# Fitting a minibinder to the strands of a DUF190 protein

How do you grip a protein surface built mostly of β-strands? It offers backbone groups that need hydrogen-bond partners, small hydrophobic patches, and charges that are costly to strip of water. That was the problem posed by this DUF190 domain-containing protein from an unclassified Streptomyces.

Here is the target: MRGYDTLAARLTVHLDASALWNHRPAYVELVHRAHRAGLVGASVFQGVAGFGAGDPKPAKGPCAVVMVDEEPRLRSFLSAVADVLGGTSAVAVLDRVRIHSPHVDE

And here is the starting design, a 75-residue minibinder: GFIKVRAMAFKNKKTGNLLVSVAAVDEDGDAHLQEYIVTPDGKIYFLPNDSPTREELKELAKEYAEKLSEYLKEN

Structure prediction before any mutation:
Amino acid sequence: MRGYDTLAARLTVHLDASALWNHRPAYVELVHRAHRAGLVGASVFQGVAGFGAGDPKPAKGPCAVVMVDEEPRLRSFLSAVADVLGGTSAVAVLDRVRIHSPHVDE
Amino acid sequence: GFIKVRAMAFKNKKTGNLLVSVAAVDEDGDAHLQEYIVTPDGKIYFLPNDSPTREELKELAKEYAEKLSEYLKEN
Repeated sequence: MRGYDTLAARLTVHLDASALWNHRPAYVELVHRAHRAGLVGASVFQGVAGFGAGDPKPAKGPCAVVMVDEEPRLRSFLSAVADVLGGTSAVAVLDRVRIHSPHVDE
Repeated sequence: GFIKVRAMAFKNKKTGNLLVSVAAVDEDGDAHLQEYIVTPDGKIYFLPNDSPTREELKELAKEYAEKLSEYLKEN
């Protein structure tokens, strides 16, 4: 068997790296809560430019936090972090993705 | 229409490609994501996901990919 695809969900949160929650970077809190919620993982990406509430900015500009997991788990997580996202210019998008699981030869 | 749009570019330092990610909220409050790759020579490639494509967002996101690419050439 050469591998298989699994349908999953992806939660992508666009925000400013400078956004704060409780005097700490909001993106750090999102990652921390993802770990506490037992999500498979969370990745932080630093944008090199952006438009919207962040406008194109150097080093402290846009970032994204991306989480891939089962859809019900991500929907619960999105609800649970409403306080962290509240008052920010963040946009969170939940969409469907395929996770490719390559065949492991033994 | 969309009531909120954010666009971001992420650079692959090895290839020079940009991943442009555009998030938009429609008038019903639903959020959507469209992505493009922009190569260093300026070619633009649509990246589909497993969700239905909204043609209005696909075109808007392409405009952002062009704008962000041009901004980065100048800055």

The structures and binding effects that follow came from computation, and none should be taken as an experimental finding.

The binder's first strand paired with the target backbone at Val48, Ala49 and Phe51, and its first helix lay against the same stretch. Its second and third strands covered the target's His14, Val91 and Val93, while a loop reached toward target residues 95 to 98. Each variant was made from the best design so far, which we'll call the parent. Substitutions always refer to the binder.

## Arg6 to Tyr

We began in the first strand. Arg6 lay against the target's His14, Leu15 and Val91, formed a salt bridge with Asp16 and hydrogen-bonded to Ser89. Relative to the parent, tyrosine was predicted to be detrimental to binding.

The ring touched more of the target, including Phe51 and Pro62, and hydrogen-bonded to Asp16. But the salt bridge and the bonds to Ser89 were gone, and the extra surface apparently could not repay them.

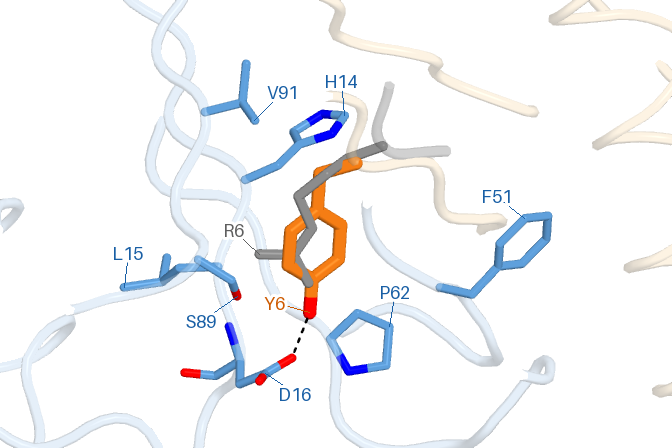
Arg6 to Tyr, with the old side chain in gray, the new one in orange, and target residues including His14, Asp16 and Ser89 in blue. These views use one predicted model apiece and draw its polar contacts as dashes; the description keeps to bonds found in a majority of the models.

## Met8 to Ile

Further along that strand, Met8 touched the target's His14, Leu15, Pro62 and Cys63. For predicted binding, isoleucine was beneficial, and this variant became the parent.

Ile8 kept those neighbors except Leu15, and the binder's Asp50 shifted a hydrogen bond from the target's Arg96 backbone to that of Arg98. The contacts don't explain the gain. Perhaps a stiffer, β-branched hydrophobic residue suited the strand.

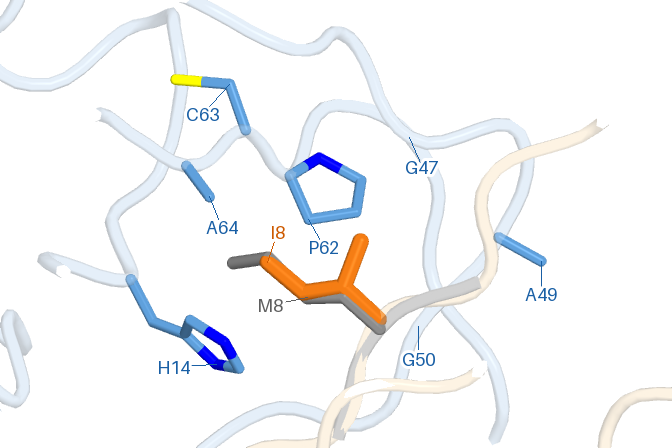
Met8 to Ile, near the target's His14, Pro62 and Cys63.

## Ala9 to Arg and Asn49 to Leu

Ala9 paired its backbone with the target's Val48 and Ala49, while Asn49, in the loop, only grazed the target's Arg10, Asp95 and Arg96. Predicted affinity after these substitutions stood far below the parent's.

No reliable bound arrangement emerged. Arginine may have crowded the strand pairing, though we can't separate its effect from the leucine's.

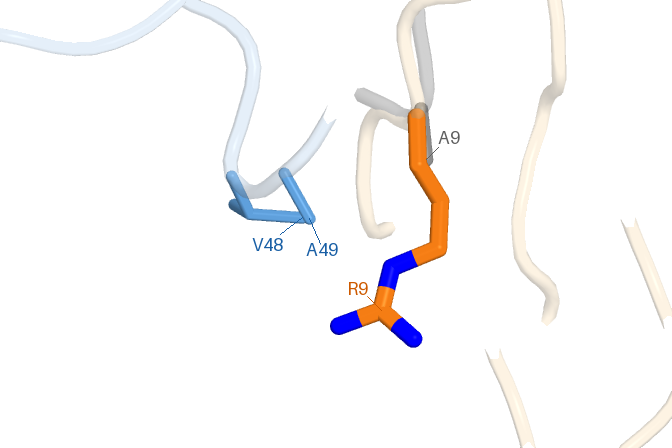
Ala9 to Arg, beside the target's Val48 and Ala49.

## Ser51 to Glu

In the loop, Ser51 hydrogen-bonded to the backbone of the target's Arg96. Incorporating glutamate boosted predicted affinity, and we carried it forward.

Glu51 kept that bond, rested against the target's Asp95 and Arg96, and added a salt bridge to Arg96. A longer, acidic side chain probably helped by engaging the arginine's charge as well as its backbone.

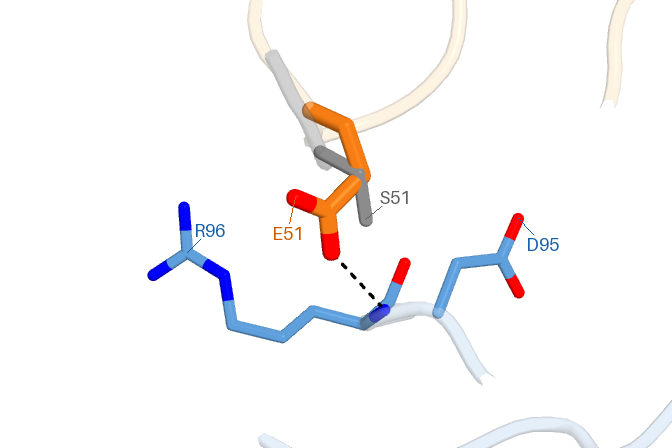
Ser51 to Glu, with the target's Asp95 and Arg96.

## Asn49 to Thr and Asp50 to Glu

Next door, Asn49 brushed the target's Asp95. Asp50 hydrogen-bonded through its backbone to the target's Arg96 and formed a salt bridge with Arg98. This pair, we noted, improved predicted affinity, so both substitutions entered the parent.

Thr49 made no lasting contact. Glu50 preserved the polar interactions and now also lay against the target's Leu7, Arg96 and Val97. Its extra reach is a plausible explanation, but neither substitution was tested alone.

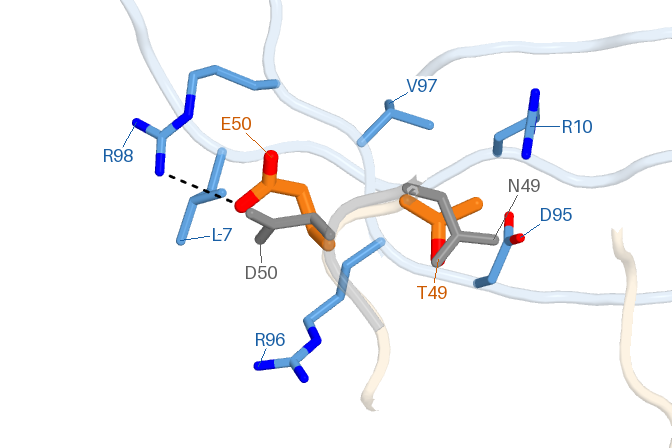
Asp50 to Glu and Asn49 to Thr, near the target's Leu7 and Asp95 through Arg98.

## Glu50 to Gln

Glutamine has nearly the shape of glutamate, without the charge that paired Glu50 with the target's Arg98. Per the model, binding moved neither clearly up nor down, and the parent stayed.

Gln50 touched only the target's Arg96 and Val97, while the binder's Val25 picked up the target's Val91. The salt bridge seemed dispensable, perhaps because an exposed ion pair competes with water.

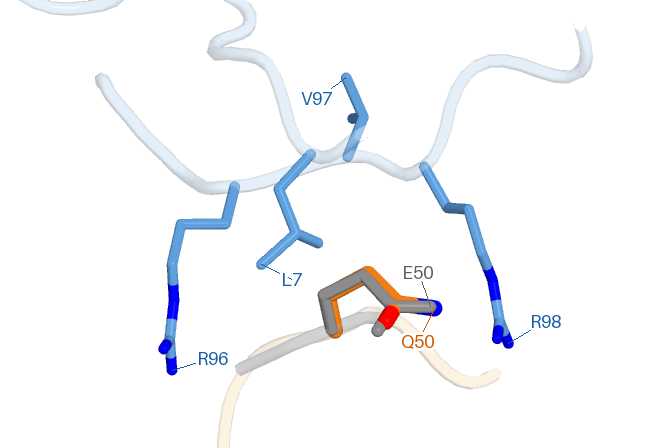
Glu50 to Gln, with the target's Leu7, Arg96, Val97 and Arg98.

## Ala23 to Leu and Leu68 to Ala

Ala23, in the second strand, sat against the target's His14 and Val91. Leu68, in the helix, covered the target's Ala49 and Gly50. The pair was predicted to be highly detrimental relative to the parent.

The model could not place this variant with confidence. Leucine may have overfilled one space, alanine may have left a hole in the other, or both.

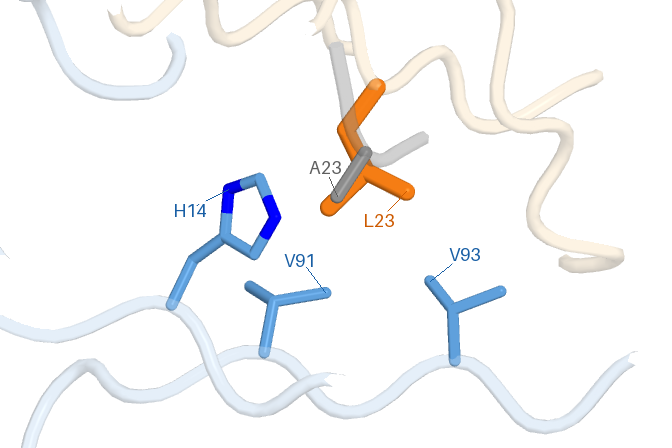
Ala23 to Leu, facing the target's His14, Val91 and Val93.

## Leu33 to Asn

In the third strand, Leu33 rested on the target's Thr12 and Val93. For predicted binding, asparagine was strongly detrimental.

Asn33 kept Val93 but lost Thr12. Although similar to leucine in size, it presumably paid to bring a polar amide against a hydrophobic patch.

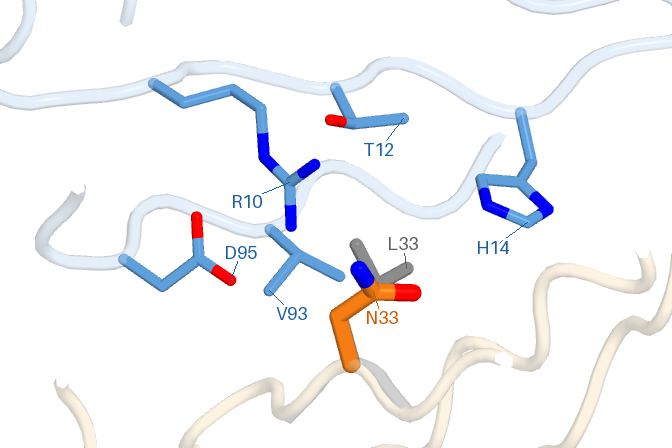
Leu33 to Asn, over the target's Thr12 and Val93.

## Glu50 to Val and Leu68 to Lys

Glu50 spanned the target's Leu7 and Arg96 through Arg98, and Leu68 lay on the target's Ala49 and Gly50. Computed affinity with both replaced fell far below the parent's.

No dependable complex was found. Burying lysine's charge could be costly, but valine's shorter reach may also have contributed.

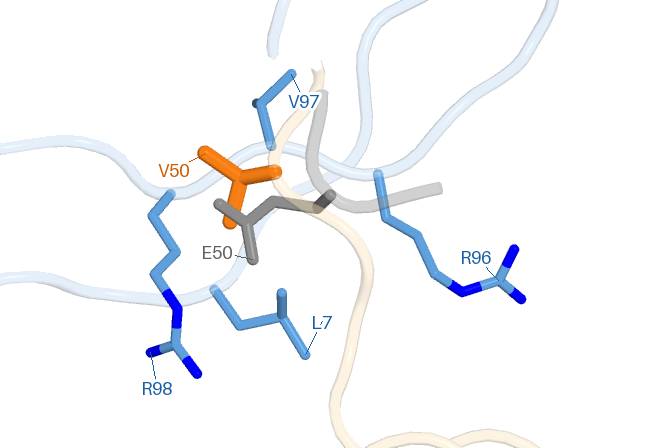
Glu50 to Val, near the target's Leu7, Arg96, Val97 and Arg98.

## Lys67 to Ser and Tyr71 to Gln

In the helix, Lys67 skimmed the target's Phe51, and Tyr71 leaned on the target's Ala49 and Pro58. Incorporating serine and glutamine sharply reduced predicted affinity.

Neither new residue held a contact. The binder's Leu68 also came off the target's Ala49 and Gly50, despite a new hydrogen bond from the binder's Tyr64 to that glycine's backbone. Losing the aromatic ring may have unseated the helix, though the serine could share responsibility.

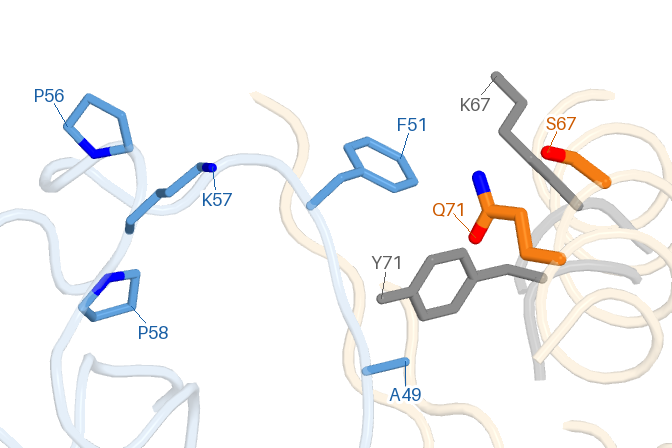
Tyr71 to Gln and Lys67 to Ser, near the target's Ala49, Phe51 and Pro58.

## Leu33 to Thr

We returned to Leu33, on the target's Thr12 and Val93, this time with a β-branched residue. Threonine greatly weakened predicted affinity.

Thr33 touched the target's Val93 and Asp95 but not Thr12, and the binder's Ser21 lost its hydrogen bond to the target's His14. Like asparagine, threonine probably offered too little hydrophobic surface.

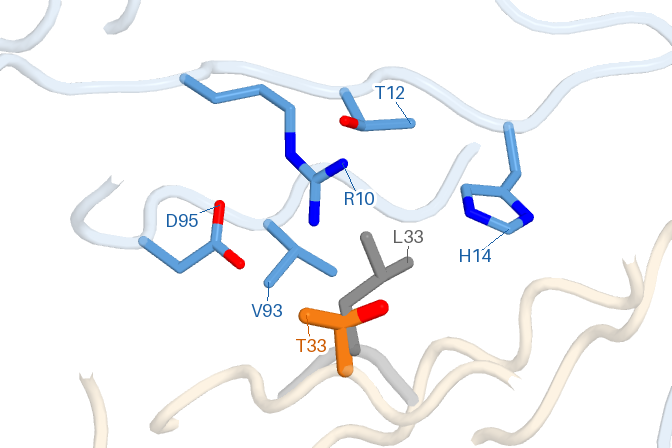
Leu33 to Thr, with the target's Thr12, Val93 and Asp95.

## Arg6 to Lys and Val25 to Leu

Arg6 linked the target's Asp16 and Ser89, while Val25, in the second strand, just reached the target's Val91. With lysine and leucine in place, modelled binding moved downward.

Lys6 retained only the target's His14 and Val91, and Leu25 had no persistent partner. As with tyrosine, the salt bridge and Ser89 bonds disappeared. That suggests arginine's forked guanidinium mattered beyond its charge, although Leu25 clouds the comparison.

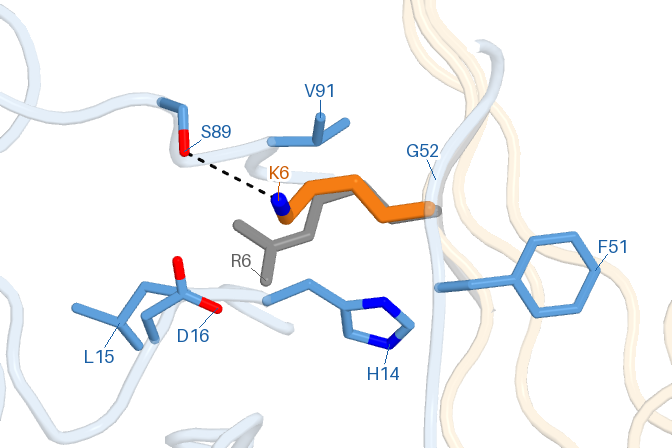
Arg6 to Lys, near the target's His14, Asp16, Ser89 and Val91.

## Leu33 to Trp

What about a larger hydrophobic residue where Leu33 met the target's Thr12 and Val93? Relative to the parent, tryptophan was expected to be severely detrimental to binding.

The model gave no trustworthy placement. The indole was probably too bulky, so this position seemed to need the right size as well as hydrophobicity.

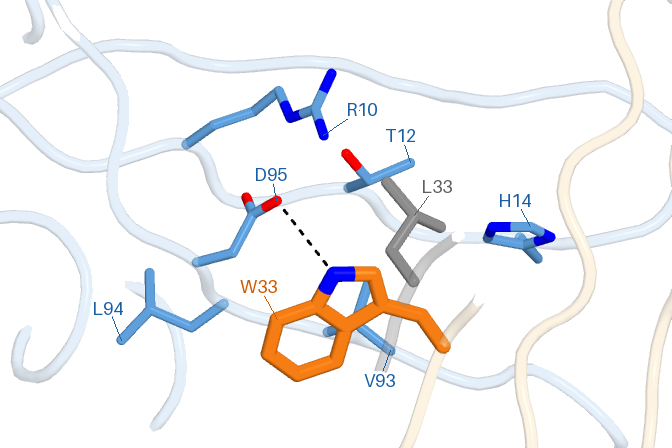
Leu33 to Trp, with the target's Thr12, His14 and Val93.

## Glu50 to Trp and Tyr64 to Phe

Glu50 paired with the target's Arg98, and Tyr64, in the helix, touched the target's Phe51. For computed binding, this combination was detrimental.

Phe64 kept its contact. Trp50 lay against the target's Leu7, Arg96 and Arg98 without the earlier polar bonds, and the binder's Glu51 lost its hydrogen bond to the Arg96 backbone. The bulky ring may have disturbed the loop, but the missing tyrosine hydroxyl can't be ruled out.

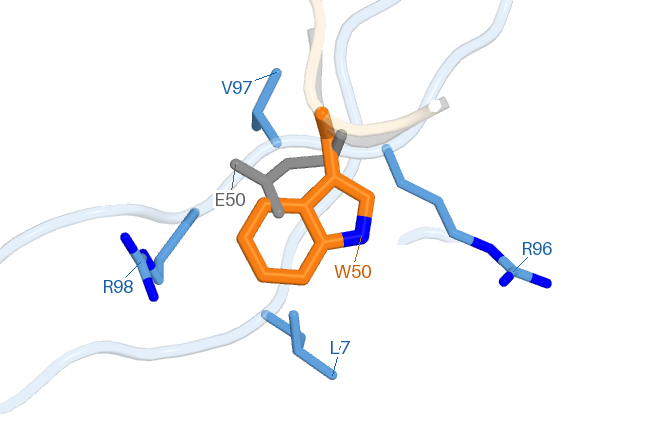
Glu50 to Trp, beside the target's Leu7, Arg96 and Arg98.

## Ile8 to Gln

Ile8 nestled among the target's His14, Pro62 and Cys63. Predicted affinity with glutamine stood far below that of the parent.

Gln8 kept the same neighbors and even hydrogen-bonded to the Cys63 backbone. That bond likely failed to cover the cost of dehydrating an amide where methionine and isoleucine had fitted.

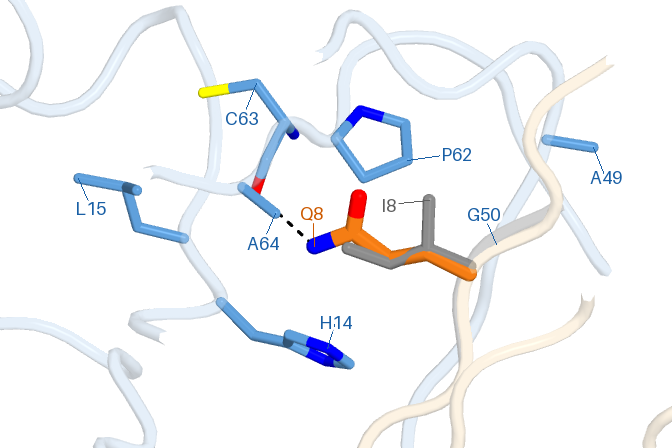
Ile8 to Gln, among the target's His14, Pro62 and Cys63.

## Phe10 to Gln

Also in the first strand, Phe10 covered the target's Phe45, Gln46, Gly47 and Ala64. Incorporating glutamine cut predicted affinity drastically.

The binder's position became uncertain. Glycine and alanine leave room for a flat ring, which a flexible amide would presumably replace poorly.

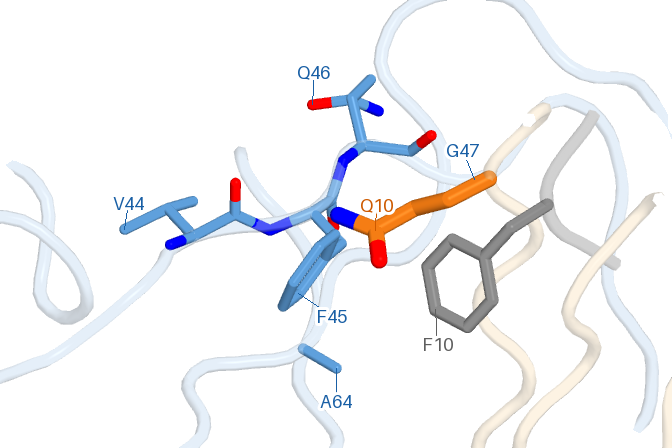
Phe10 to Gln, with the variant overlaid on the parent's pose near the target's Phe45, Gln46, Gly47 and Ala64.

## Glu50 to Lys

Here we reversed the charge of Glu50, which lay along the target's Arg96 and Val97 and paired with Arg98. Lysine weakened predicted affinity.

Lys50 held only the target's Arg96 and brought a positive charge close to Arg98. Since neutral glutamine had been tolerated, repulsion is a likelier explanation than the lost salt bridge alone.

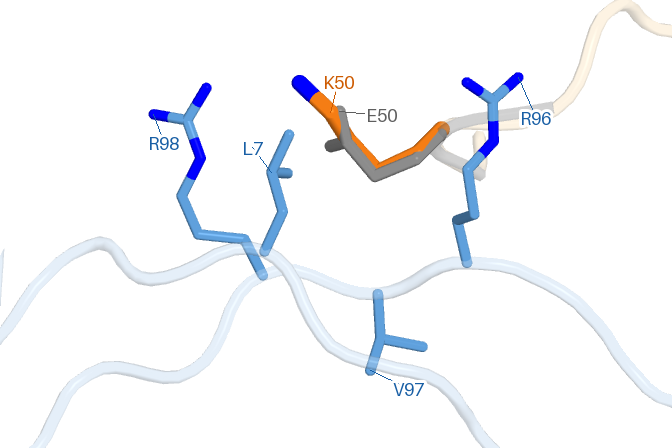
Glu50 to Lys, near the target's Arg96 and Arg98.

## Phe10 to Ser

Serine removed the ring that Phe10 laid across the target's Phe45 through Gly47 and Ala64. Per the model, binding moved steeply downward.

Ser10 made only glancing contact with the target's Phe45, Gln46 and Val48, while the binder's Ile8 picked up the target's Ala64. Together with glutamine, this suggested a need for broad nonpolar coverage.

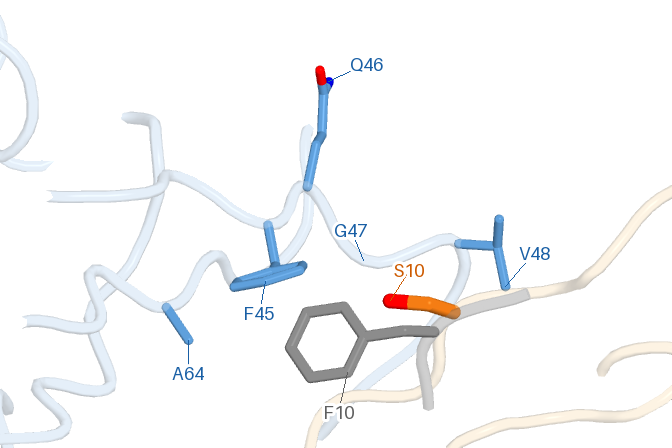
Phe10 to Ser, with the target's Phe45, Gln46, Gly47 and Ala64.

## Val5 to Tyr

Val5, early in the first strand, lightly touched the target's Phe51 and Gly52. Relative to the parent, tyrosine was predicted to be highly detrimental to binding.

Tyr5 merely grazed the same residues and the target's Ala53. These contacts don't account for the drop, though the ring might have disrupted the binder's own packing.

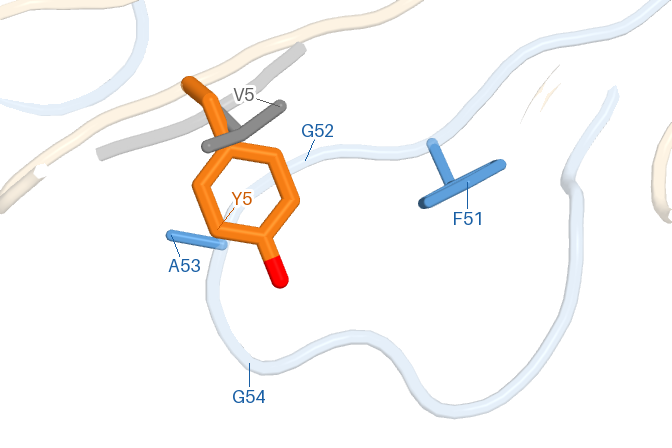
Val5 to Tyr, near the target's Phe51, Gly52 and Ala53.

## What this target wants

The best design carried Met8 to Ile, Asn49 to Thr, Asp50 to Glu and Ser51 to Glu. It was predicted to bind far better than the starting design, with a confidently modelled interface.

Its sequence was: GFIKVRAIAFKNKKTGNLLVSVAAVDEDGDAHLQEYIVTPDGKIYFLPTEEPTREELKELAKEYAEKLSEYLKEN

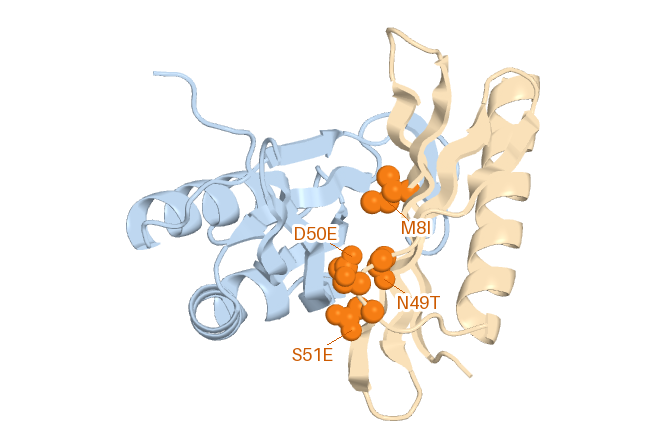
The whole final complex, with the target in pale blue, the binder in pale orange and the substituted side chains as orange spheres.

So what did the predictions favor? They favored a first strand paired with the target's backbone through binder residues 7 and 9, with arginine at 6 to reach the target's Asp16 and Ser89. Hydrophobic residues of the right shape appeared to carry the interface: isoleucine at 8 by the target's Pro62, phenylalanine at 10 over its Gly47, and leucine at 33 on its Thr12 and Val93. In the binder's loop, they favored glutamate at 51 for the target's Arg96, and glutamate or glutamine at 50.

Paired substitutions gave weaker grounds for keeping the binder's Ala9 and Ala23 small, and for retaining its Leu68 and Tyr71 against the target's Ala49. The predictions argued against polar residues at binder positions 8, 10 and 33, large aromatics at 5 and 33, and a positive charge facing the target's Arg98.